The target is the head-tail adaptor protein from Leptospira.

Target sequence: MVPFEILRPVYNVADSSLDEERSEHITIFAESWKPKTRIRNSDNGIAYTTIYAVILPNEDIRPTDLIKWPQGISKEDFAIRGRYLSILYFYPAPDANQNVHHIEIEG

Starting minibinder sequence: SNNQLLIAQKGGDQFVAGDRDDKLVFAKIDPKGKLSLISKEEFAEALREFLREQGVKEKNVEKIVKLFREDPKKTIEFLEQ

Computed backbone of the complex, before any changes:
Amino acid sequence: MVPFEILRPVYNVADSSLDEERSEHITIFAESWKPKTRIRNSDNGIAYTTIYAVILPNEDIRPTDLIKWPQGISKEDFAIRGRYLSILYFYPAPDANQNVHHIEIEG
Amino acid sequence: SNNQLLIAQKGGDQFVAGDRDDKLVFAKIDPKGKLSLISKEEFAEALREFLREQGVKEKNVEKIVKLFREDPKKTIEFLEQ
Repeated sequence: MVPFEILRPVYNVADSSLDEERSEHITIFAESWKPKTRIRNSDNGIAYTTIYAVILPNEDIRPTDLIKWPQGISKEDFAIRGRYLSILYFYPAPDANQNVHHIEIEG
Repeated sequence: SNNQLLIAQKGGDQFVAGDRDDKLVFAKIDPKGKLSLISKEEFAEALREFLREQGVKEKNVEKIVKLFREDPKKTIEFLEQ
């Protein structure tokens, strides 16, 4: 399993901007994650990169959390080129007994 | 390909409906972060309350909930827009 960095956001009430100082930086654990290239036809086929992650079923991740990207870089590098991705897809995959087996996310 | 609908209630519960390869799942996340699978009917009730909170007129609330029960995938696609 590998560490996976997320932010639990707090937004300013007046303008809905991200209040990063009040937001909670959280490390959870994934089975795996990888970059995924997508092509969006509505943008004339412009390619963009998302992240796909398989999160362990007992991790506290919420559809409203933000993904830190890139993963696996230093705090100094993140301050320069890091960004927060919205979770665009949150899928709690069931097992045969209708319990959550893993959580699939894309950002 | 993947469609999803996220709704949140005043009490801090979050509800998600997700469709992957024609496999619909419905889940609730409580304020402490506990994720559990729920029924289509439980999601439909959460959807009703969410629409009411958003100020949707009651006749339209009931229309949307009825469509969700009949064809949840199409209703999720409609509301996602």

Every structure and outcome here comes from a computer model of the interface, and none has been measured in a lab.

What does A27F do in the binder's third strand? Result: predicted affinity falls. Ala27 only grazes the target's Pro92, and with phenylalanine in its place the model cannot dock the binder with confidence. The likely reason is that a rigid aromatic ring needs more room than this spot offers. The starting design remains the running best.

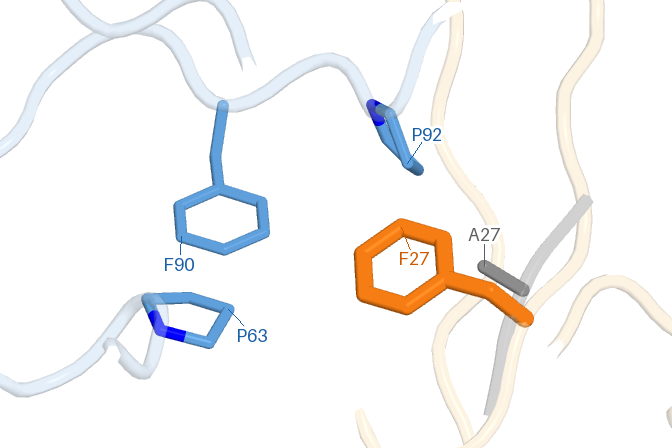
A27F beside the target's Pro63, Phe90 and Pro92, with the old side chain in gray, the new one in orange and target residues in blue. The close-ups each come from a single predicted structure, whose polar contacts are dashed; only those that persist from model to model count as bonds in the text.

How does R20I fare in the second strand? Result: the variant is a poorer predicted binder. The binder's Arg20 lies against the target's Tyr91 and forms a salt bridge with its Glu104. Isoleucine is shorter, branched and uncharged, so it cannot supply that charge pair, and no reliable complex emerges. Arginine stays.

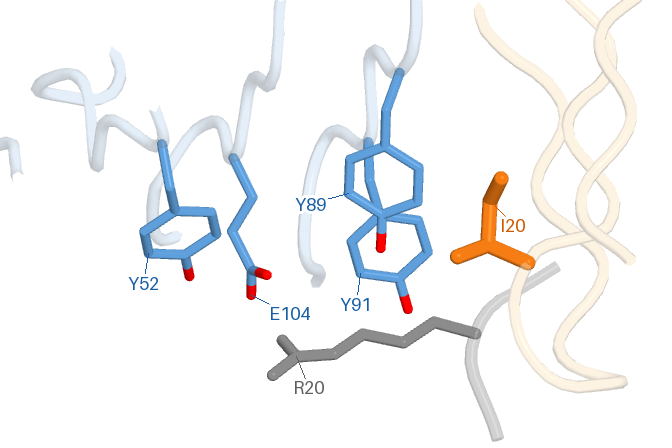
R20I with the target's Tyr52, Tyr89, Tyr91 and Glu104.

What happens with D19W/P31E, one replacement in the second strand and one in a loop? Result: predicted affinity falls steeply. The binder's Asp19 hardly meets the target's Tyr89, while the backbone of its Pro31 hydrogen-bonds to the target's Arg62. The variant has no trustworthy binding mode. A bulky tryptophan or a loop loosened by the loss of proline could be responsible, and both replacements are dropped.

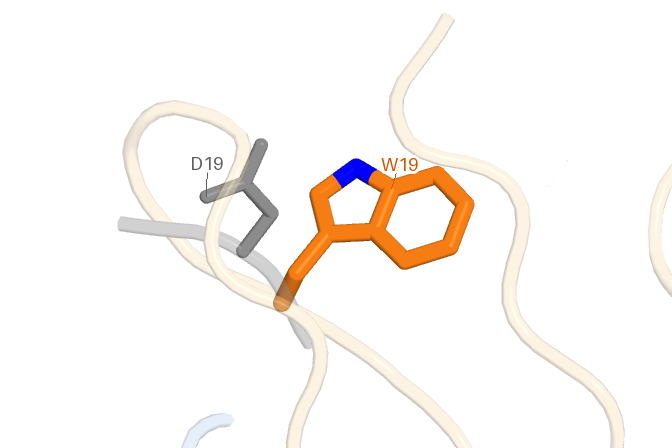
D19W, with no target residue near enough to be drawn.

What comes of Q4Y in the first strand? Result: predicted affinity rises. The binder's Gln4 rests on the target's Tyr89 and Phe90 and hydrogen-bonds to the Phe90 backbone. Tyrosine reaches further, contacting Pro63, Ile87, Leu88, Tyr89 and Phe90 and hydrogen-bonding to the backbone at Pro63 and Ile87. A ring with a polar tip seems well suited to this mix of nonpolar side chains and available backbone.

Nearby contacts shift too. The binder's Asn3 gains a backbone-to-backbone hydrogen bond with the target's Leu88 and takes over from Asn2 against Tyr89. The binder's Val16 replaces Ile29 against Phe90, and its Lys23 loses a hydrogen bond to Tyr91. Q4Y enters the running best.

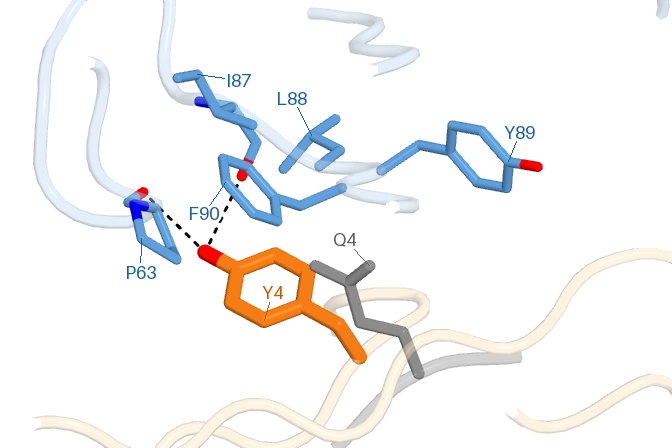
Q4Y among the target's Pro63, Ile87, Leu88, Tyr89 and Phe90.

What is the effect of N2Q, near the start of the binder chain? Result: the variant is expected to be a stronger binder. In the running best, Asn2 only brushes the target's Ile87 and Leu88. Glutamine carries the same amide on a chain one carbon longer, which apparently lets it settle against Leu88. Elsewhere, the binder's Ile29 gains contact with the target's Arg62, while its Ala27 loses contact with Pro92. N2Q is carried forward.

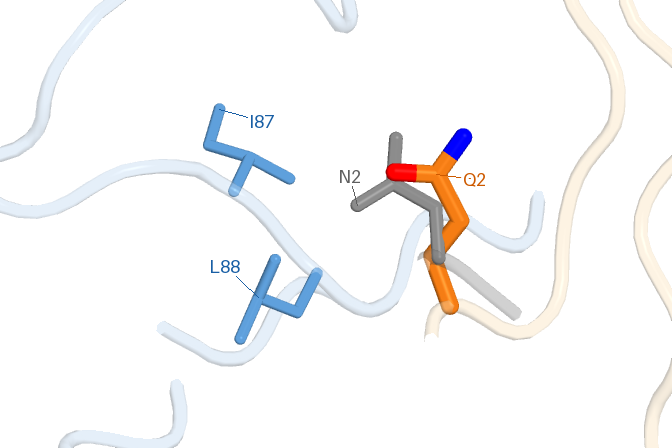
N2Q next to the target's Ile87 and Leu88.

How does the fourth strand respond to G33N/L37M? Result: the pair is predicted to be very harmful. The binder's Gly33 sits at the fringe of the target's Glu59, Asp60 and Arg62, and its Leu37 nestles among Pro92, Pro94, Gln98, Asn99 and Val100. After the change, the model finds no convincing complex. Glycine allows backbone shapes and close approaches that other residues resist, so its loss may matter, but this variant cannot separate the two replacements. Neither is kept.

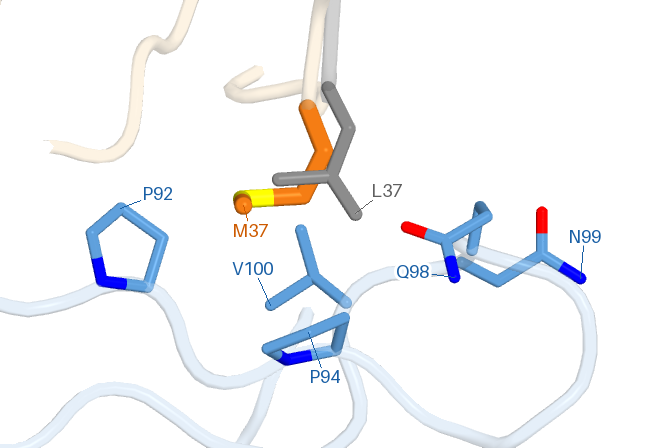
L37M with the target's Pro92, Pro94, Gln98, Asn99 and Val100.

Where does V16L/P31G lead? Result: predicted affinity drops. In the binder's second strand, Leu16 keeps the valine's contact with the target's Phe90 and adds Pro63 and Pro92. In the loop, however, Gly31 loses the backbone hydrogen bond that proline made to the target's Arg62. The binder's Ile29 also slips off Arg62, although its Lys23 regains the bond to Tyr91. A floppier loop may cost more than the larger side chain gains, but neither replacement is tested alone. The running best is unchanged.

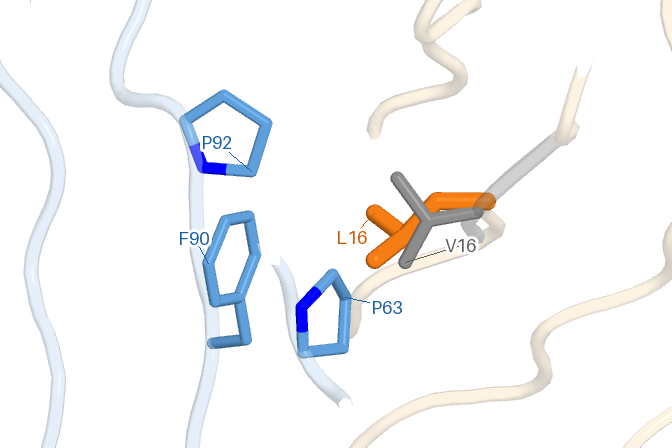
V16L near the target's Pro63, Phe90 and Pro92.

What does G18S/R20K do in the second strand? Result: this is a better predicted binder. Gly18 makes only glancing contact with the target's Phe90 and Tyr91, whereas Ser18 hydrogen-bonds to the Phe90 backbone and sits against Tyr91. Lys20 preserves the arginine's contact with Tyr91 and its salt bridge to the target's Glu104, though it no longer presses against that glutamate. The binder's Tyr4 and Val16 give up contacts with Tyr89 and Phe90, respectively. The new hydrogen bond is a plausible source of the gain, but the credit belongs to the pair, and both join the running best.

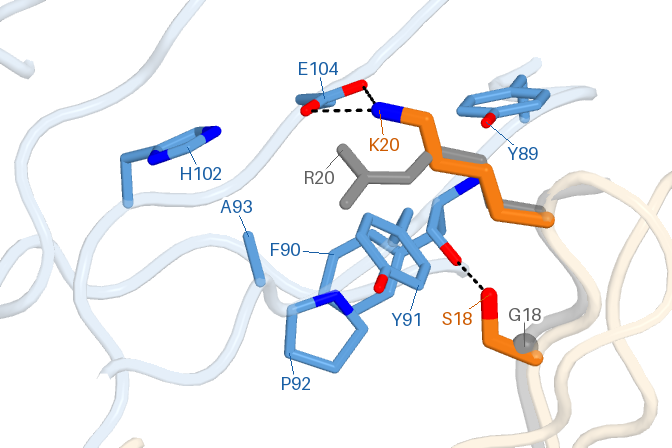
G18S/R20K with the target's Tyr89, Phe90, Tyr91, Pro92, Ala93, His102 and Glu104.

And S18Y/K20M, at the same two positions? Result: the variant is expected to be a much weaker binder, and its placement on the target is uncertain. Tyrosine is probably too long to copy the serine's short hydrogen bond to the target's Phe90 backbone. Methionine resembles lysine in shape but has no charge to offer the target's Glu104. Both polar links are therefore at risk, and Ser18 and Lys20 stay.

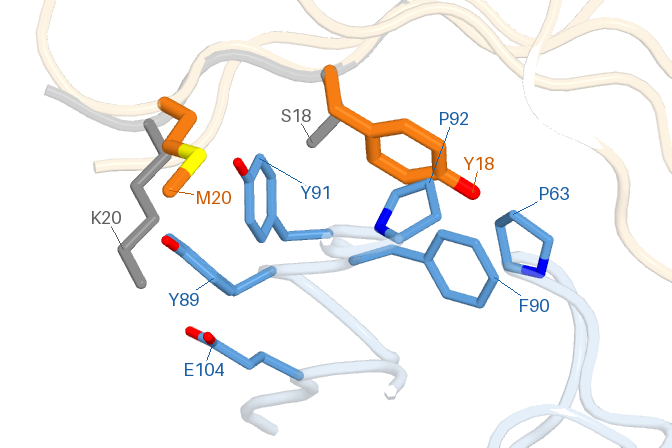
S18Y/K20M laid onto the earlier design's pose, with the target's Pro63, Tyr89, Phe90, Tyr91, Pro92 and Glu104.

What about S18E by itself? Result: predicted affinity falls sharply. Ser18 fits against the target's Tyr91 and the Phe90 backbone, and with glutamate there the model no longer settles on a dependable complex. Glutamate is longer, cannot donate a hydrogen bond when charged, and may be repelled by the target's Glu104. Since glycine and serine both allow docking, this position probably needs a small residue. Serine is retained.

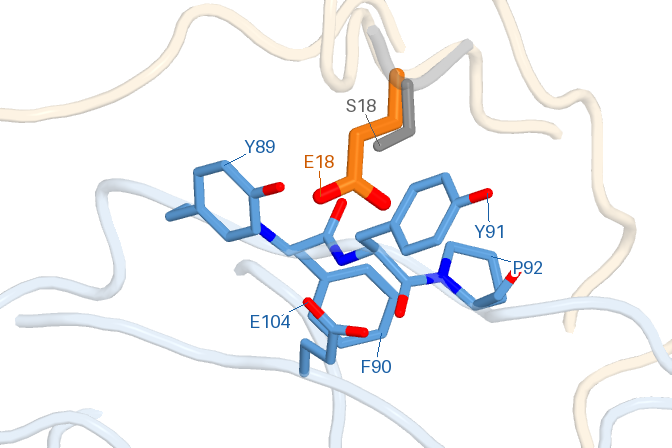
S18E laid onto the earlier design's pose, with the target's Tyr89, Phe90, Tyr91, Pro92 and Glu104.

How does Y4F/K20M compare with the running best? Result: it is a poorer predicted binder. The binder's Phe4 still covers the target's Pro63, Leu88 and Phe90 and also touches Ile87, but without a hydroxyl it loses both hydrogen bonds to the target's backbone. Met20 still lies on the target's Tyr91, but the salt bridge to Glu104 is gone. The nonpolar contacts survive, which suggests that the polar ones add something, though their shares cannot be separated. Neither replacement is adopted.

Because a complex is still modelled with Met20, the larger drop for S18Y/K20M probably owes much to Tyr18.

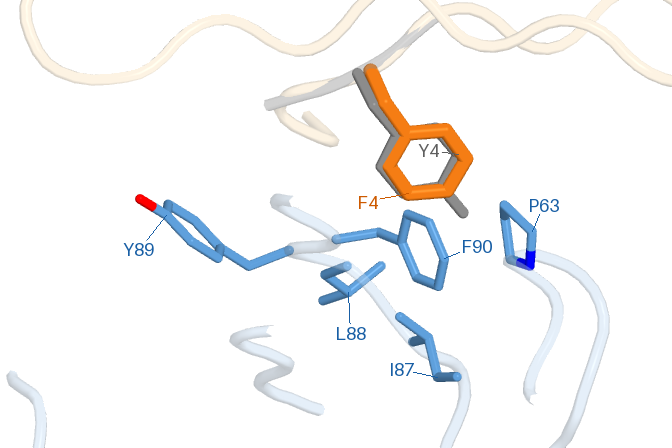
Y4F with the target's Pro63, Ile87, Leu88, Tyr89 and Phe90.

What does V25I change in the third strand? Result: predicted affinity holds about level. The binder's Val25 touches the target's Tyr91, Pro92 and Pro94, and isoleucine keeps the first two. The extra carbon seems to fit without finding any new surface to cover, so valine stays.

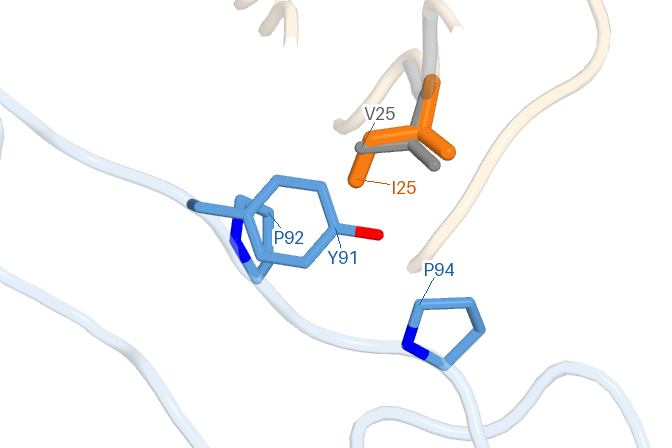
V25I against the target's Tyr91, Pro92 and Pro94.

How does K32E/L37M turn out? Result: the pair is predicted to be harmless, with no real gain. The binder's loop residue 32 stays at the margin of the target's Asp60 and Arg62 whichever charge it carries. Met37 keeps the leucine's contacts with the target's Pro92, Pro94, Gln98 and Val100, losing only Asn99, and the binder's Ala27 returns to Pro92. Methionine thus looks like a workable stand-in for leucine, which points to Gly33 as the sensitive position in G33N/L37M. The running best stays as it is.

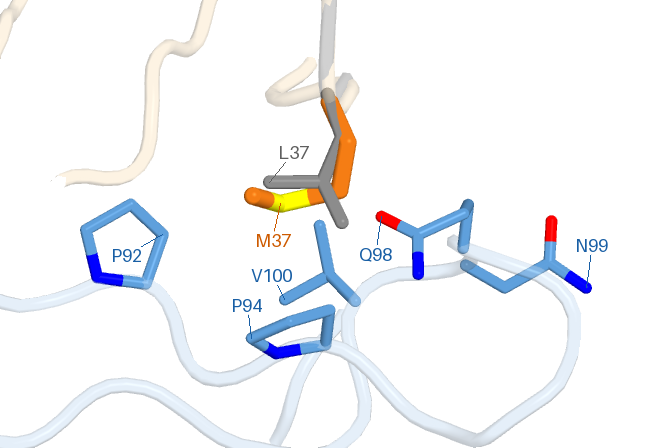
L37M, from the K32E/L37M variant, with the target's Pro92, Pro94, Gln98, Asn99 and Val100.

What follows from Q2N/L37N? Result: predicted affinity falls a long way, and the binder can no longer be placed reliably. Q2N undoes the replacement that brought the binder's residue 2 onto the target's Leu88, while L37N puts a polar amide against Pro92, Pro94 and Val100. Earlier designs dock with Asn2, so the lost nonpolar side chain at position 37 is the likelier main cause. Both replacements are discarded.

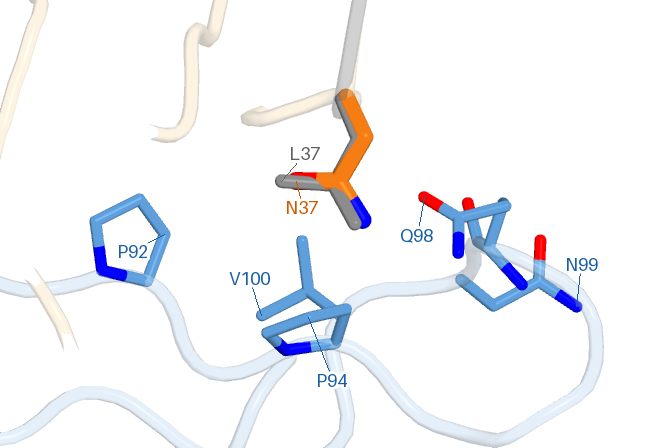
L37N laid onto the earlier design's pose, with the target's Pro92, Pro94, Gln98, Asn99 and Val100.

What does V25T do? Result: the variant is expected to bind about as well as the running best. Threonine has valine's shape with a hydroxyl in place of one methyl. It only skims the target's Tyr91 and Pro92 and loses Pro94, while the binder's Val16 regains contact with Phe90. Together with V25I, this suggests that close packing at position 25 is not critical. Valine remains.

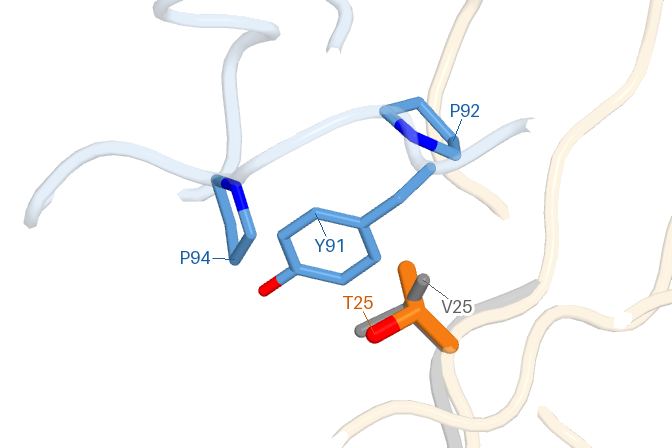
V25T beside the target's Tyr91, Pro92 and Pro94.

What is the effect of L6Y in the first strand? Result: predicted affinity is essentially unchanged. Tyr6 keeps the leucine's contact with the target's Pro63 and extends to Thr64. The binder's Tyr4 picks up Tyr89 and its Val16 picks up Pro63 and Phe90, but its Ile29 leaves Pro63 and its Leu37 leaves Pro92. These gains and losses may simply cancel, and the replacement is not kept.

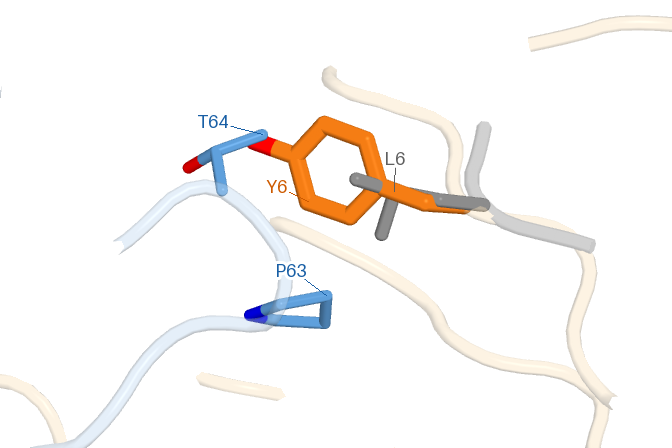
L6Y with the target's Pro63 and Thr64.

How does L35P/L37D fare in the fourth strand? Result: it is a far poorer predicted binder, with no credible docked arrangement. The binder's Leu35 covers the target's Pro92, Val100 and Ile103, beside the patch held by Leu37. Proline lacks the backbone NH used in strand pairing, and aspartate brings a charge to a largely nonpolar surface. Either could disrupt this end of the interface, so both leucines stay.

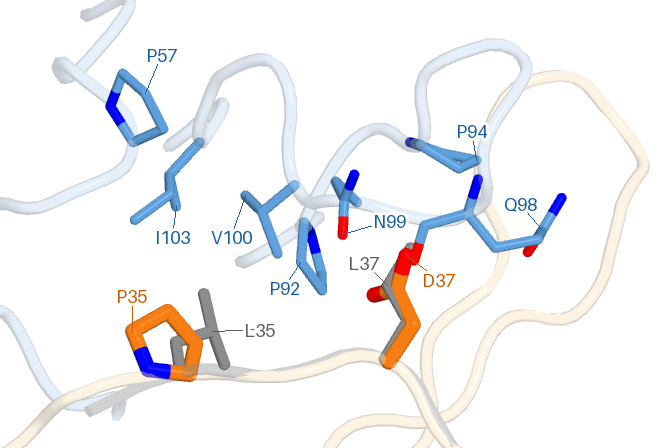
L35P/L37D laid onto the earlier design's pose, with the target's Pro57, Pro92, Pro94, Gln98, Asn99, Val100 and Ile103.

The best design overall carries N2Q/Q4Y/G18S/R20K. It is a far better predicted binder than the starting design, and its interface is modelled with confidence.

Final sequence: SQNYLLIAQKGGDQFVASDKDDKLVFAKIDPKGKLSLISKEEFAEALREFLREQGVKEKNVEKIVKLFREDPKKTIEFLEQ

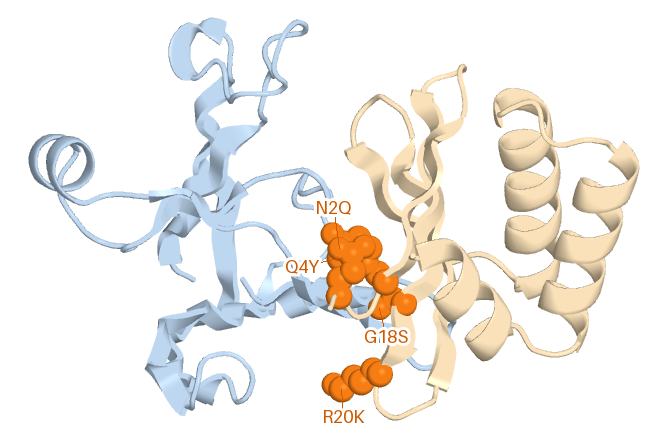
The whole final complex, with the target in pale blue, the binder in pale orange and the side chains that differ from the start as orange spheres.

Against this target, the predictions favor a binder that covers the stretch from Leu88 to Pro94 and the neighboring loop at Arg62 and Pro63, combining nonpolar contacts with hydrogen bonds to the target's backbone. At binder position 4 they favor tyrosine, whose ring meets Pro63, Leu88 and Phe90 while its hydroxyl finds backbone partners. Glutamine at position 2 reaches Leu88, and Asn3 bonds to the backbone alongside it. Position 18 suits a small hydrogen-bonding residue such as serine, and position 20 a long, positive side chain that lies on Tyr91 and pairs with Glu104. Leucines at 35 and 37 cover the target's patch around Pro92 and Val100, with methionine apparently acceptable at 37.

The predictions leave some freedom at binder positions 6, 25 and 32. They argue against a bulky ring at 27, a large or acidic residue at 18, and an uncharged one at 20. On the less direct evidence of paired replacements, they also favor keeping Pro31 and Gly33, and avoiding proline at 35 and polar or charged side chains at 37.